Client: An arginine on one of the target's strands stands out in this site, with several antibody side chains gathered around it. The target is a Rieske domain-containing protein from Pseudomonadota, possibly just one domain of it, and the binder is an antibody Fv, numbered sequentially along each chain.

Target: MSDYQAAAPLDQITPGQVHAVAFAGHMIGLTLLADGSPRAFQSLCPHDKANLAGGRIEGCTLHCPRHFARFDLDDGAVSAGWRIDDLKIYPARISAGQVEVDAAAVRANPPEGRKTVWIMG

Starting design: VH: EVQLVESGGGLVQPGGSLRLSCAASGFTFSDYLMNWVRQAPGKGLEWVSYIYSDGSQKYYADSVKGRFTISRDNAKNSLYLQMNSLRAEDTAVYYCARFVTYTIIGGKKSEGDYWGQGTLVTVSS VL: DIVMTQSPLSLPVTPGEPASISCRSSQSLLAAKILNLLDWYLQKPGQSPQLLIYLAKRRDSGVPDRFSGSGSGTDFTLKISRVEAEDVGVYYCMQTYTGSTFGQGTRLEIK

The predicted pose of the binder on its target:
């Protein structure tokens, strides 16, 4: 059902900044909130496909770098007044100095910006 | 209820080999990094090895590197330690352990540690 | 391997008095600028080890608040504000920055 795999060592993560990583065949964003809690999410804004690595994190909220849309990093909920998809959030946890992410969740709901690769098996 | 049950310990001569097993139940074994930890009689804890949830990466203490091999079979919910070229100083109780994991710091969504009861390995002439 | 050094190795304490255990690592355990990858364990006589503190200062579920952890980088401390008879056992620090390493243990006894 779940499939937790290591996505990045903690020493490569800066709290409050979005770290883009290759994971489970996709590009995802990782961060630590100020309390050290990990968050994993799609790397491109659902509205305009802006690279969210340029985004700003304030508390548990990710601000899109291109406009005023905001996303809750707990559930992906977009701020009021926007008619766009919520941000895709993936389960994340910390174990043995690594950020782990549920790869099954990523495969079931792939981030935007994924490239279709013909005949992969 | 989470349970970890080690087996395969016993008496072995120096230079010999032994394979330990750990049967896991009560949790999704394939989701977790797993550890072996040992404790020589009357001595402290010594971490031996861990293996990633998918078996992709393995790490060893310097004292066992090159002699011990950790492995897992997720279909059987089992963790293994193959011990070769055994020495008297490898005599210990060997524990299977799942260390703490956490999603929210200081919250109830952290998962505590679990240890088995241990299995005794004695290396003696 | 990262070396973990505890002091004292033996700690006799009068019930009701405070206790303090020091742990030093051979390199910094601070990851991501905010997480110290240092855990504290208690092994009571005849039992498997049990987690007390993770990430240097976070109490595990069910651990009494008389236990507290502090420190950062290379120097860490476990404090017991008022020792009780049930606190007898061997205390270990453990790093999880690279592999894992336990300290030598501190044997806490009631005198």
């Amino acid at each position: 059902m779940s499939d937790y795999q290591a996505a990045a060592p903690l020493d490569q993560i800066t709290p409050g900044q979005v770290h883009a990583v290759a994971f489970a065949g996709h590009m995802i964003g990782l961060t630590l909130l100020a309390d050290g809690s990990p968050r994993a999410f799609q790397s491109l804004c659902p509205h305009d496909k802006a690279n969210l690595a340029g985004g700003r994190i304030e508390g548990c909220t990710l601000h899109c770098p291109r406009h005023f849309a905001r996303f809750d990093l707990d559930d992906g909920a977009v701020s009021a007044g926007w008619r766009i998809d919520d941000l895709k959030i993936y389960p994340a946890r910390i174990s043995a100095g690594q950020v782990e992410v549920d790869a099954a969740a990523v495969r079931a709901n792939p981030p935007e910006g994924r490239k279709t690769v013909w005949i992969m098996g | 209820e989470v349970q970890l049950v080690e087996s395969g310990g016993g008496l072995v001569q120096p230079g010999g080999s032994l394979r330990l097993s750990c049967a896991a139940s009560g949790f999704t074994f394939s989701d977790y990094l797993m550890n072996w930890v040992r404790q020589a009689p009357g001595k402290g804890l010594e971490w031996v090895s861990y293996i990633y949830s998918d078996g992709s990466q393995k790490y060893y203490a310097d004292s066992v590197k090159g002699r011990f091999t950790i492995s897992r079979d997720n279909a059987k919910n089992s963790l293994y330690l193959q011990m070769n070229s055994l020495r008297a100083e490898d005599t210990a109780v060997y524990y299977c352990a799942r260390f703490v994991t956490y999603t929210i710091i200081g919250g109830k969504k952290s998962e505590g540690d679990y240890w088995g009861q241990g299995t005794l390995v004695t290396v003696s002439s | 391997d990262i070396v973990m050094t505890q002091s004292p190795l033996s700690l006799p304490v009068t019930p009701g008095e405070p206790a303090s255990i020091s742990c030093r690592s051979s390199q910094s355990l601070l990851a991501a600028k905010i997480l110290n990858l240092l855990d504290w364990y208690l092994q009571k006589p005849g039992q498997s080890p049990q987690l007390l503190i993770y990430l240097a200062k976070r109490r595990d579920s069910g651990v009494p608040d008389r236990f507290s952890g502090s420190g950062s980088g290379t120097d860490f401390t476990l404090k017991i504000s008022r020792v009780e008879a049930e606190d007898v056992g061997v205390y270990y620090c453990m790093q999880t920055y690279t592999g894992s390493t336990f300290g030598q243990g501190t044997r806490l006894e009631i005198k």

How do they meet?

Consultant: The heavy chain covers that arginine, Arg93, its neighbours and the target's N-terminus, while the light chain reaches target Leu10, Asp11 and Pro15. All structures and outcomes here come from a prediction model, and real binding may differ.

Client: What does light-chain I34Y do, in CDR-L1?

Consultant: It ranks far lower. Ile34 rests against target Pro15, whereas with tyrosine the model cannot settle on a pose. The ring may be too bulky, but no reliable contacts confirm that.

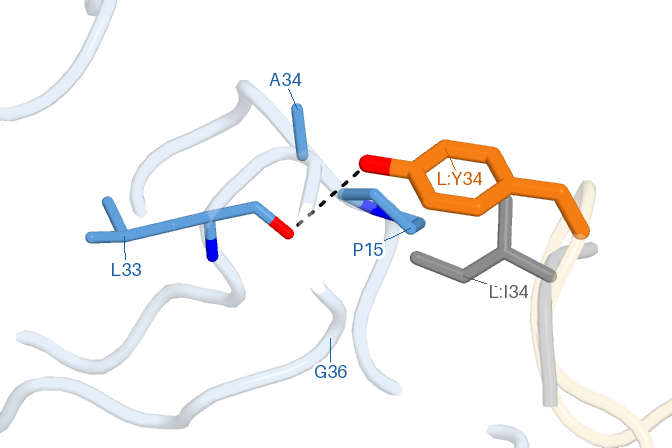
Light-chain I34Y near target Pro15, Leu33, Ala34 and Gly36, with the old side chain gray, the new orange and the target blue. Each close-up shows one of several predicted models, with close polar atoms joined by dashes; the text follows the consensus of the predictions, so the two can differ.

Client: And heavy-chain Y52F, in CDR-H2?

Consultant: It ranks higher and becomes the working design. Both rings lie against target Ala6 and Gln98, so this patch seems to suit an aromatic ring without the polar hydroxyl.

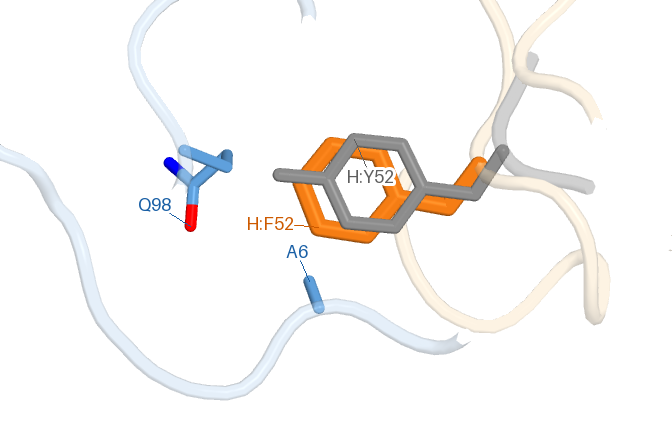
Heavy-chain Y52F beside target Ala6 and Gln98.

Client: What about heavy-chain D31S in CDR-H1 with T103G in CDR-H3?

Consultant: The pair outperforms in silico, and both are kept. Asp31 sits close to the like charge of target Asp3. Serine removes that charge, preserves the hydrogen bonds and adds one to the backbone of target Ser2. Gly103 gives up threonine's packing against Arg93. Relieved repulsion is plausible, but neither change is tested alone.

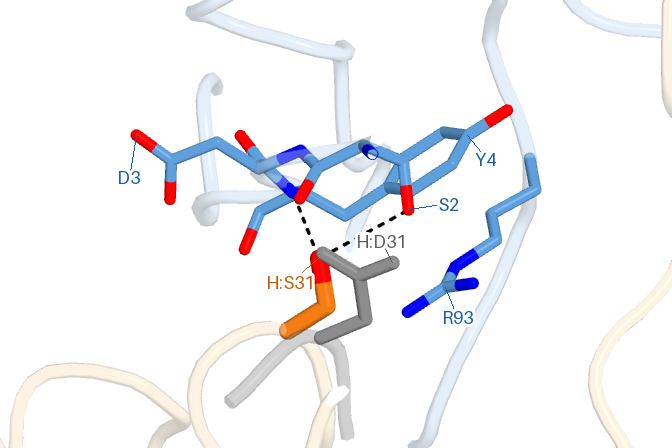
Heavy-chain D31S among target Ser2, Asp3, Tyr4 and Arg93.

Client: Then heavy-chain S30R and I104G, in those same loops?

Consultant: This is a better predicted binder, and both changes join the working design. Ser30 only grazes the target, while the longer arginine hydrogen-bonds to the backbone of target Met1 and Ser2. Gly104 replaces a scarcely engaged isoleucine and forms a backbone-to-backbone hydrogen bond with target Ala92, perhaps because glycine lets the loop approach. Either change could account for the gain.

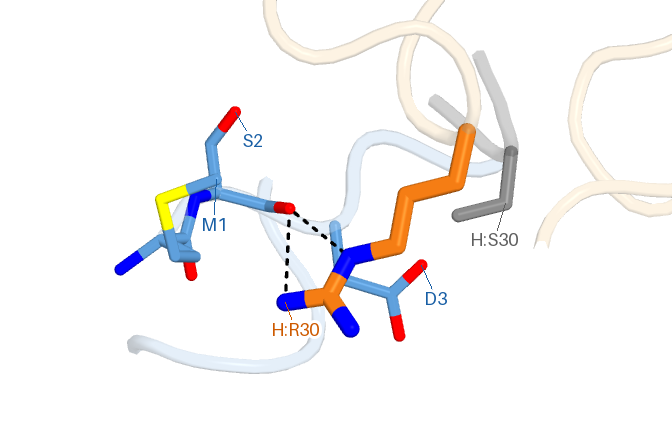
Heavy-chain S30R near target Met1, Ser2 and Asp3.

Client: How does heavy-chain G103R fare with light-chain L35P, in CDR-L1?

Consultant: Together they are predicted to be severely damaging. Leu35 lies against target Leu10 and Gly36, but proline only brushes Leu10 and may distort the loop. Arg103 gains no firm contact and brings positive charge near target Arg93. Both could contribute.

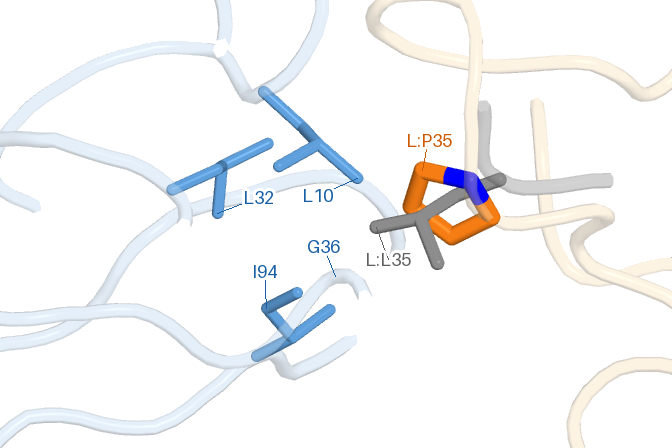
Light-chain L35P with target Leu10, Leu32, Gly36 and Ile94.

Client: And heavy-chain R30S with light-chain I34M?

Consultant: That design underperforms in silico. Met34 extends beyond target Pro15 to Leu32, Ala34 and Gly36, but Ser30 loses arginine's hydrogen bonds to the N-terminus. Their loss may outweigh the added packing, though methionine could itself be unhelpful.

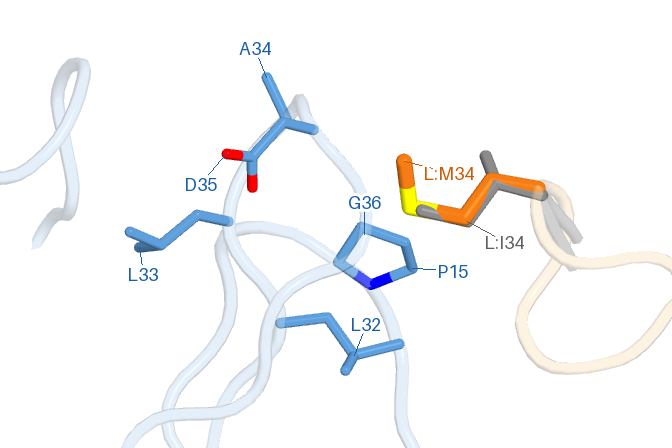
Light-chain I34M beside target Pro15 and the stretch from Leu32 to Gly36.

Client: What of heavy-chain T101V, in CDR-H3?

Consultant: It is predicted to be tolerated, without benefit, so threonine stays. The similarly shaped side chains both lean on target Arg93, suggesting that the hydroxyl is dispensable.

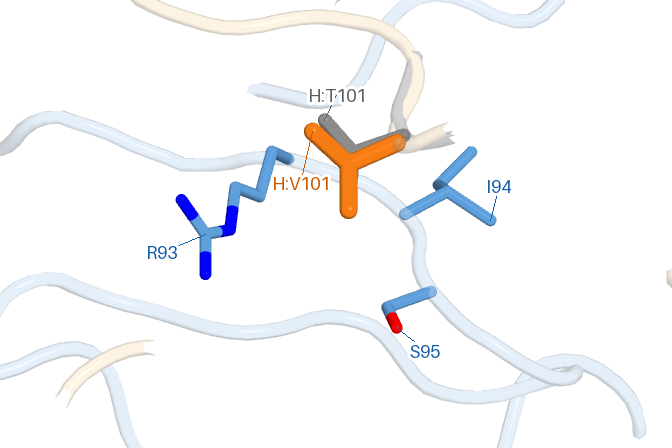
Heavy-chain T101V near target Arg93, Ile94 and Ser95.

Client: And light-chain I34V with T96K, in CDR-L3?

Consultant: They rank about level with the working design and are not adopted. Valine retains the contact with target Pro15, so a smaller branched side chain seems sufficient. Lys96, like threonine, merely skims target Ala96 and Gly97.

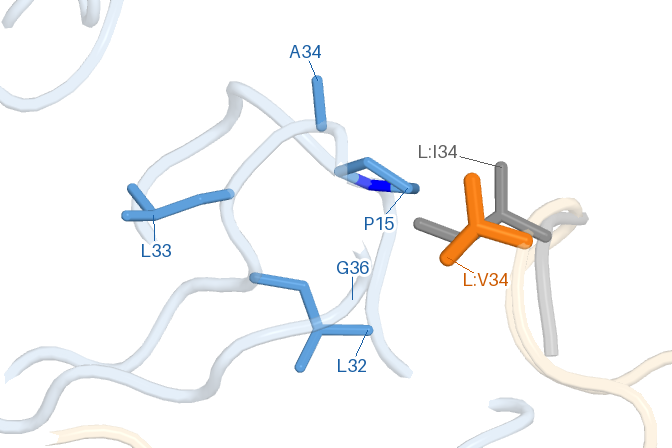
Light-chain I34V near target Pro15, Leu32, Ala34 and Gly36.

Client: What happens with heavy-chain T28F and Y32E, both in CDR-H1?

Consultant: The result is a poorer predicted binder. Phe28 touches target Met1 as threonine does, and Glu32 trades tyrosine's packing on Arg93 for a salt bridge. However, heavy-chain Arg30 and Ser31 lose some hydrogen bonds to the N-terminal backbone, which the new charge pairing apparently cannot make up for.

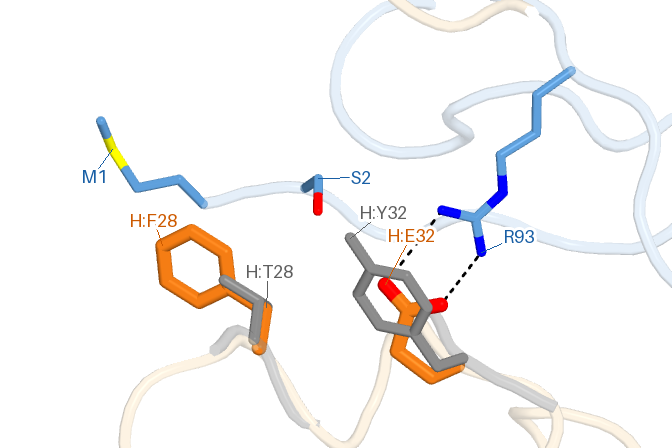
Heavy-chain T28F and Y32E with target Met1, Ser2 and Arg93.

Client: And heavy-chain S31M with F52Y?

Consultant: This trial ranks far lower. Met31 lies against target Ser2, Asp3 and Tyr4 but loses serine's hydrogen bonds to them, a likely cost. Tyr52 gains a hydrogen bond to target Gln98, yet it also undoes a change that helps on its own.

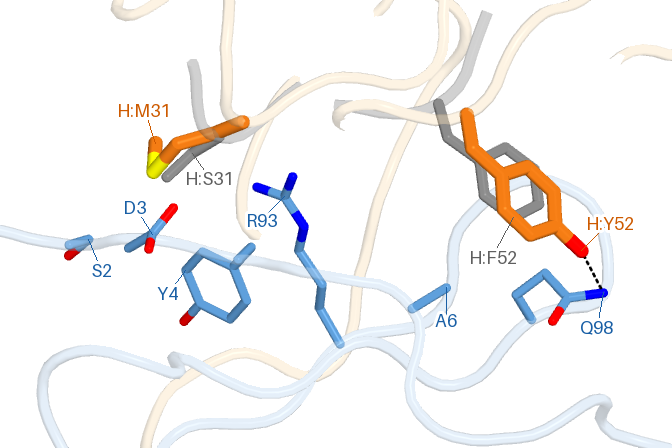
Heavy-chain S31M and F52Y with target Ser2, Asp3, Tyr4, Ala6, Arg93 and Gln98.

Client: What does light-chain L37H do, in CDR-L1?

Consultant: It is predicted to be damaging. Leucine nestles against target Leu10, while histidine makes only glancing contact there. A polar ring probably suits this hydrophobic spot poorly.

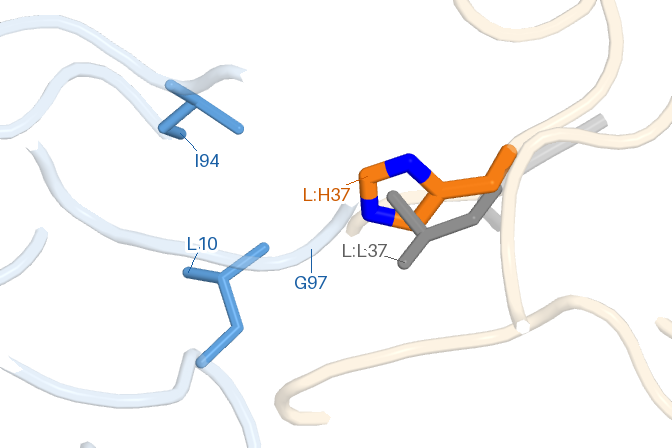
Light-chain L37H near target Leu10, Ile94 and Gly97.

Client: How about heavy-chain S53L in CDR-H2 with K108Y in CDR-H3?

Consultant: They underperform in silico. Leu53 exchanges serine's hydrogen bond to the target Tyr4 backbone for packing on Tyr4 and Glu100, and heavy-chain Ser31 also loses hydrogen bonds. Lys108 hardly reaches target Asp35, and tyrosine finds no lasting partner. Position 53 seems the likelier cause.

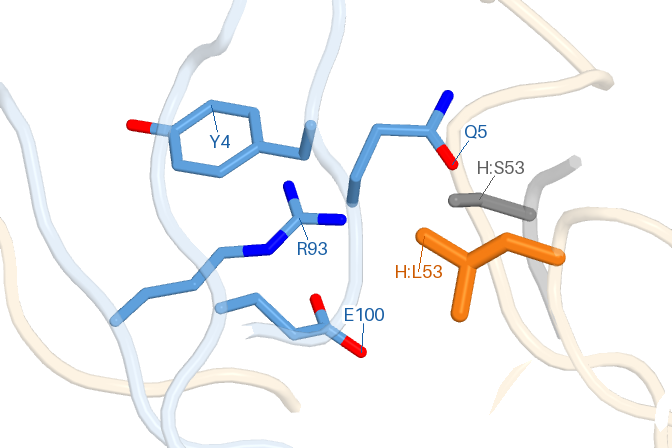
Heavy-chain S53L among target Tyr4, Gln5, Arg93 and Glu100.

Client: And heavy-chain G107T, in CDR-H3?

Consultant: The design ranks much the same, so glycine remains. Gly107 only brushes target Ser37 and Arg39, and threonine has no persistent contact, as expected at an interface's edge.

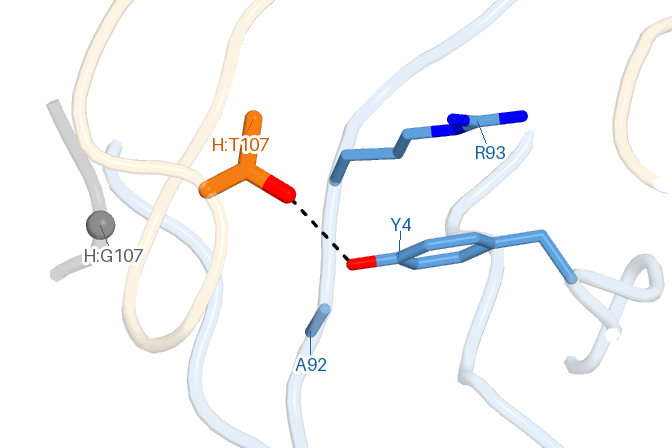
Heavy-chain G107T, with the old binder laid onto the new pose and target Tyr4, Ala92 and Arg93 drawn.

Client: What about heavy-chain S53R with G103F?

Consultant: They make a poorer predicted binder. Arg53 forms a salt bridge with target Glu100 but approaches the positive Arg93 and loses serine's bond to Tyr4. Phe103 adds packing on target Gly36, Ser37, Pro38 and Ile94. Heavy-chain Ser31 again loses hydrogen bonds, so larger side chains may unsettle the N-terminal fit.

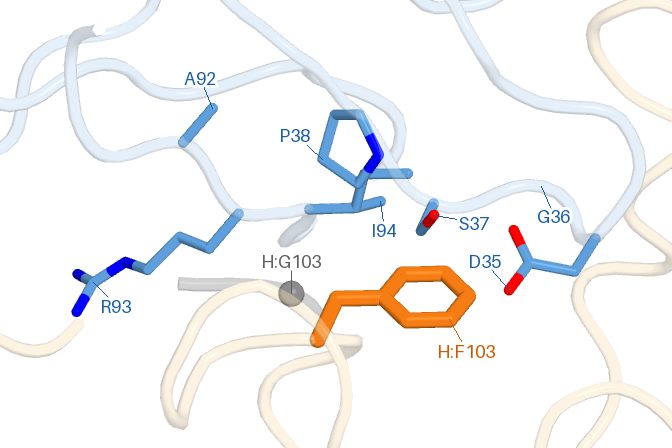
Heavy-chain G103F near target Gly36, Ser37, Pro38 and Ile94.

Client: And heavy-chain Y32W with G107K?

Consultant: They are predicted to be tolerated, with no advantage, and neither is kept. Tryptophan covers target Arg93 as tyrosine does, suggesting either ring serves. Lys107 finds no steady partner.

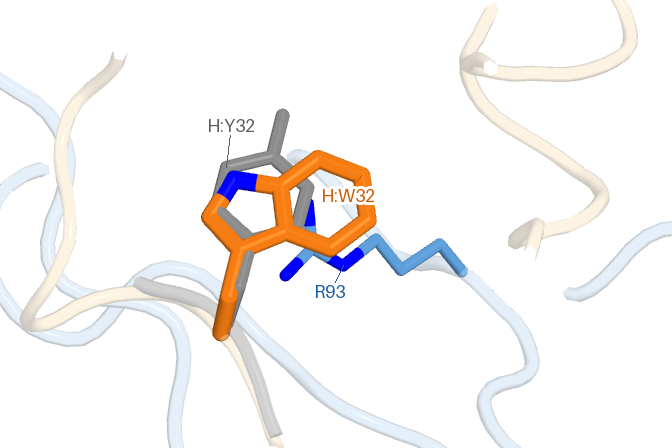
Heavy-chain Y32W against target Arg93.

Client: What does heavy-chain G106Y do, in CDR-H3?

Consultant: It ranks about the same and is left out. Glycine scarcely meets the target, whereas Tyr106 rests on target Asp74 and hydrogen-bonds through its backbone to Arg39. The contacts do not explain why this brings no gain.

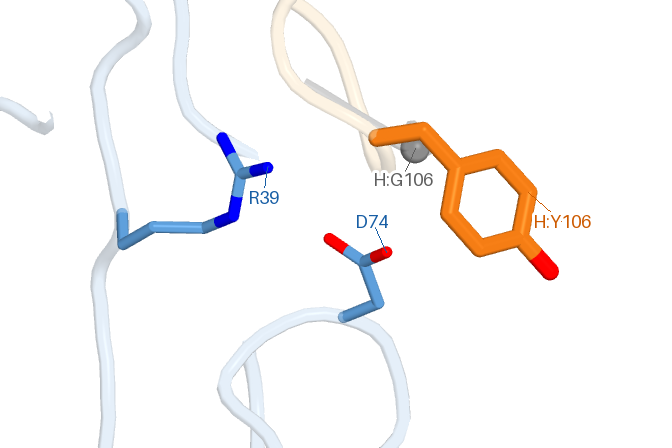
Heavy-chain G106Y beside target Arg39 and Asp74.

Client: Which design is best overall?

Consultant: The one carrying heavy-chain S30R, D31S, Y52F, T103G and I104G, with the light chain unchanged. It ranks far higher than the start, and its predicted interface is confident.

Final design: VH: EVQLVESGGGLVQPGGSLRLSCAASGFTFRSYLMNWVRQAPGKGLEWVSYIFSDGSQKYYADSVKGRFTISRDNAKNSLYLQMNSLRAEDTAVYYCARFVTYGGIGGKKSEGDYWGQGTLVTVSS VL: DIVMTQSPLSLPVTPGEPASISCRSSQSLLAAKILNLLDWYLQKPGQSPQLLIYLAKRRDSGVPDRFSGSGSGTDFTLKISRVEAEDVGVYYCMQTYTGSTFGQGTRLEIK

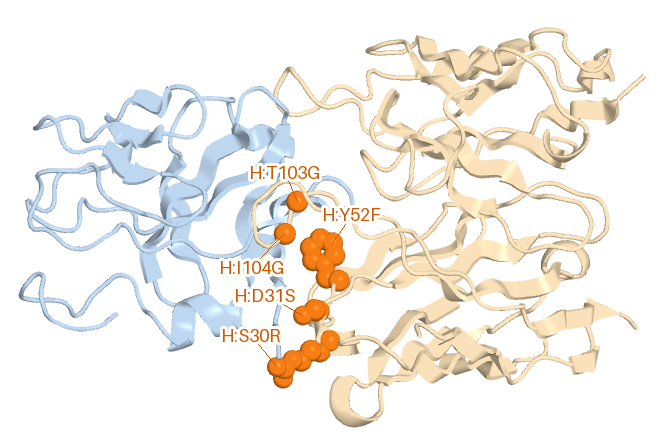
The whole final complex, with the target pale blue, the binder pale orange and side chains that differ from the start as orange spheres.

Client: So what does this target want from a binder?

Consultant: The predictions favor hydrogen bonds to its N-terminal backbone, supplied by heavy-chain Arg30, Ser31 and Ser53. They also favor an aromatic ring at heavy-chain 32 against target Arg93, and phenylalanine at 52 against target Ala6 and Gln98. In CDR-H3, the preferred design has glycines at 103 and 104, with the backbones of Tyr102 and Gly104 bonding to target Ile94 and Ala92. On the light chain, the predictions favor leucines at 35 and 37 around target Leu10, and isoleucine or valine at 34 against Pro15.

They argue against tyrosine at light-chain 34 and histidine at 37. From paired changes, they also caution against proline at light-chain 35, an acid near target Asp3, and bulk at heavy-chain 31, 53 or 103. Extra packing or a salt bridge is not expected to pay when it costs the hydrogen bonds to the target's N-terminus.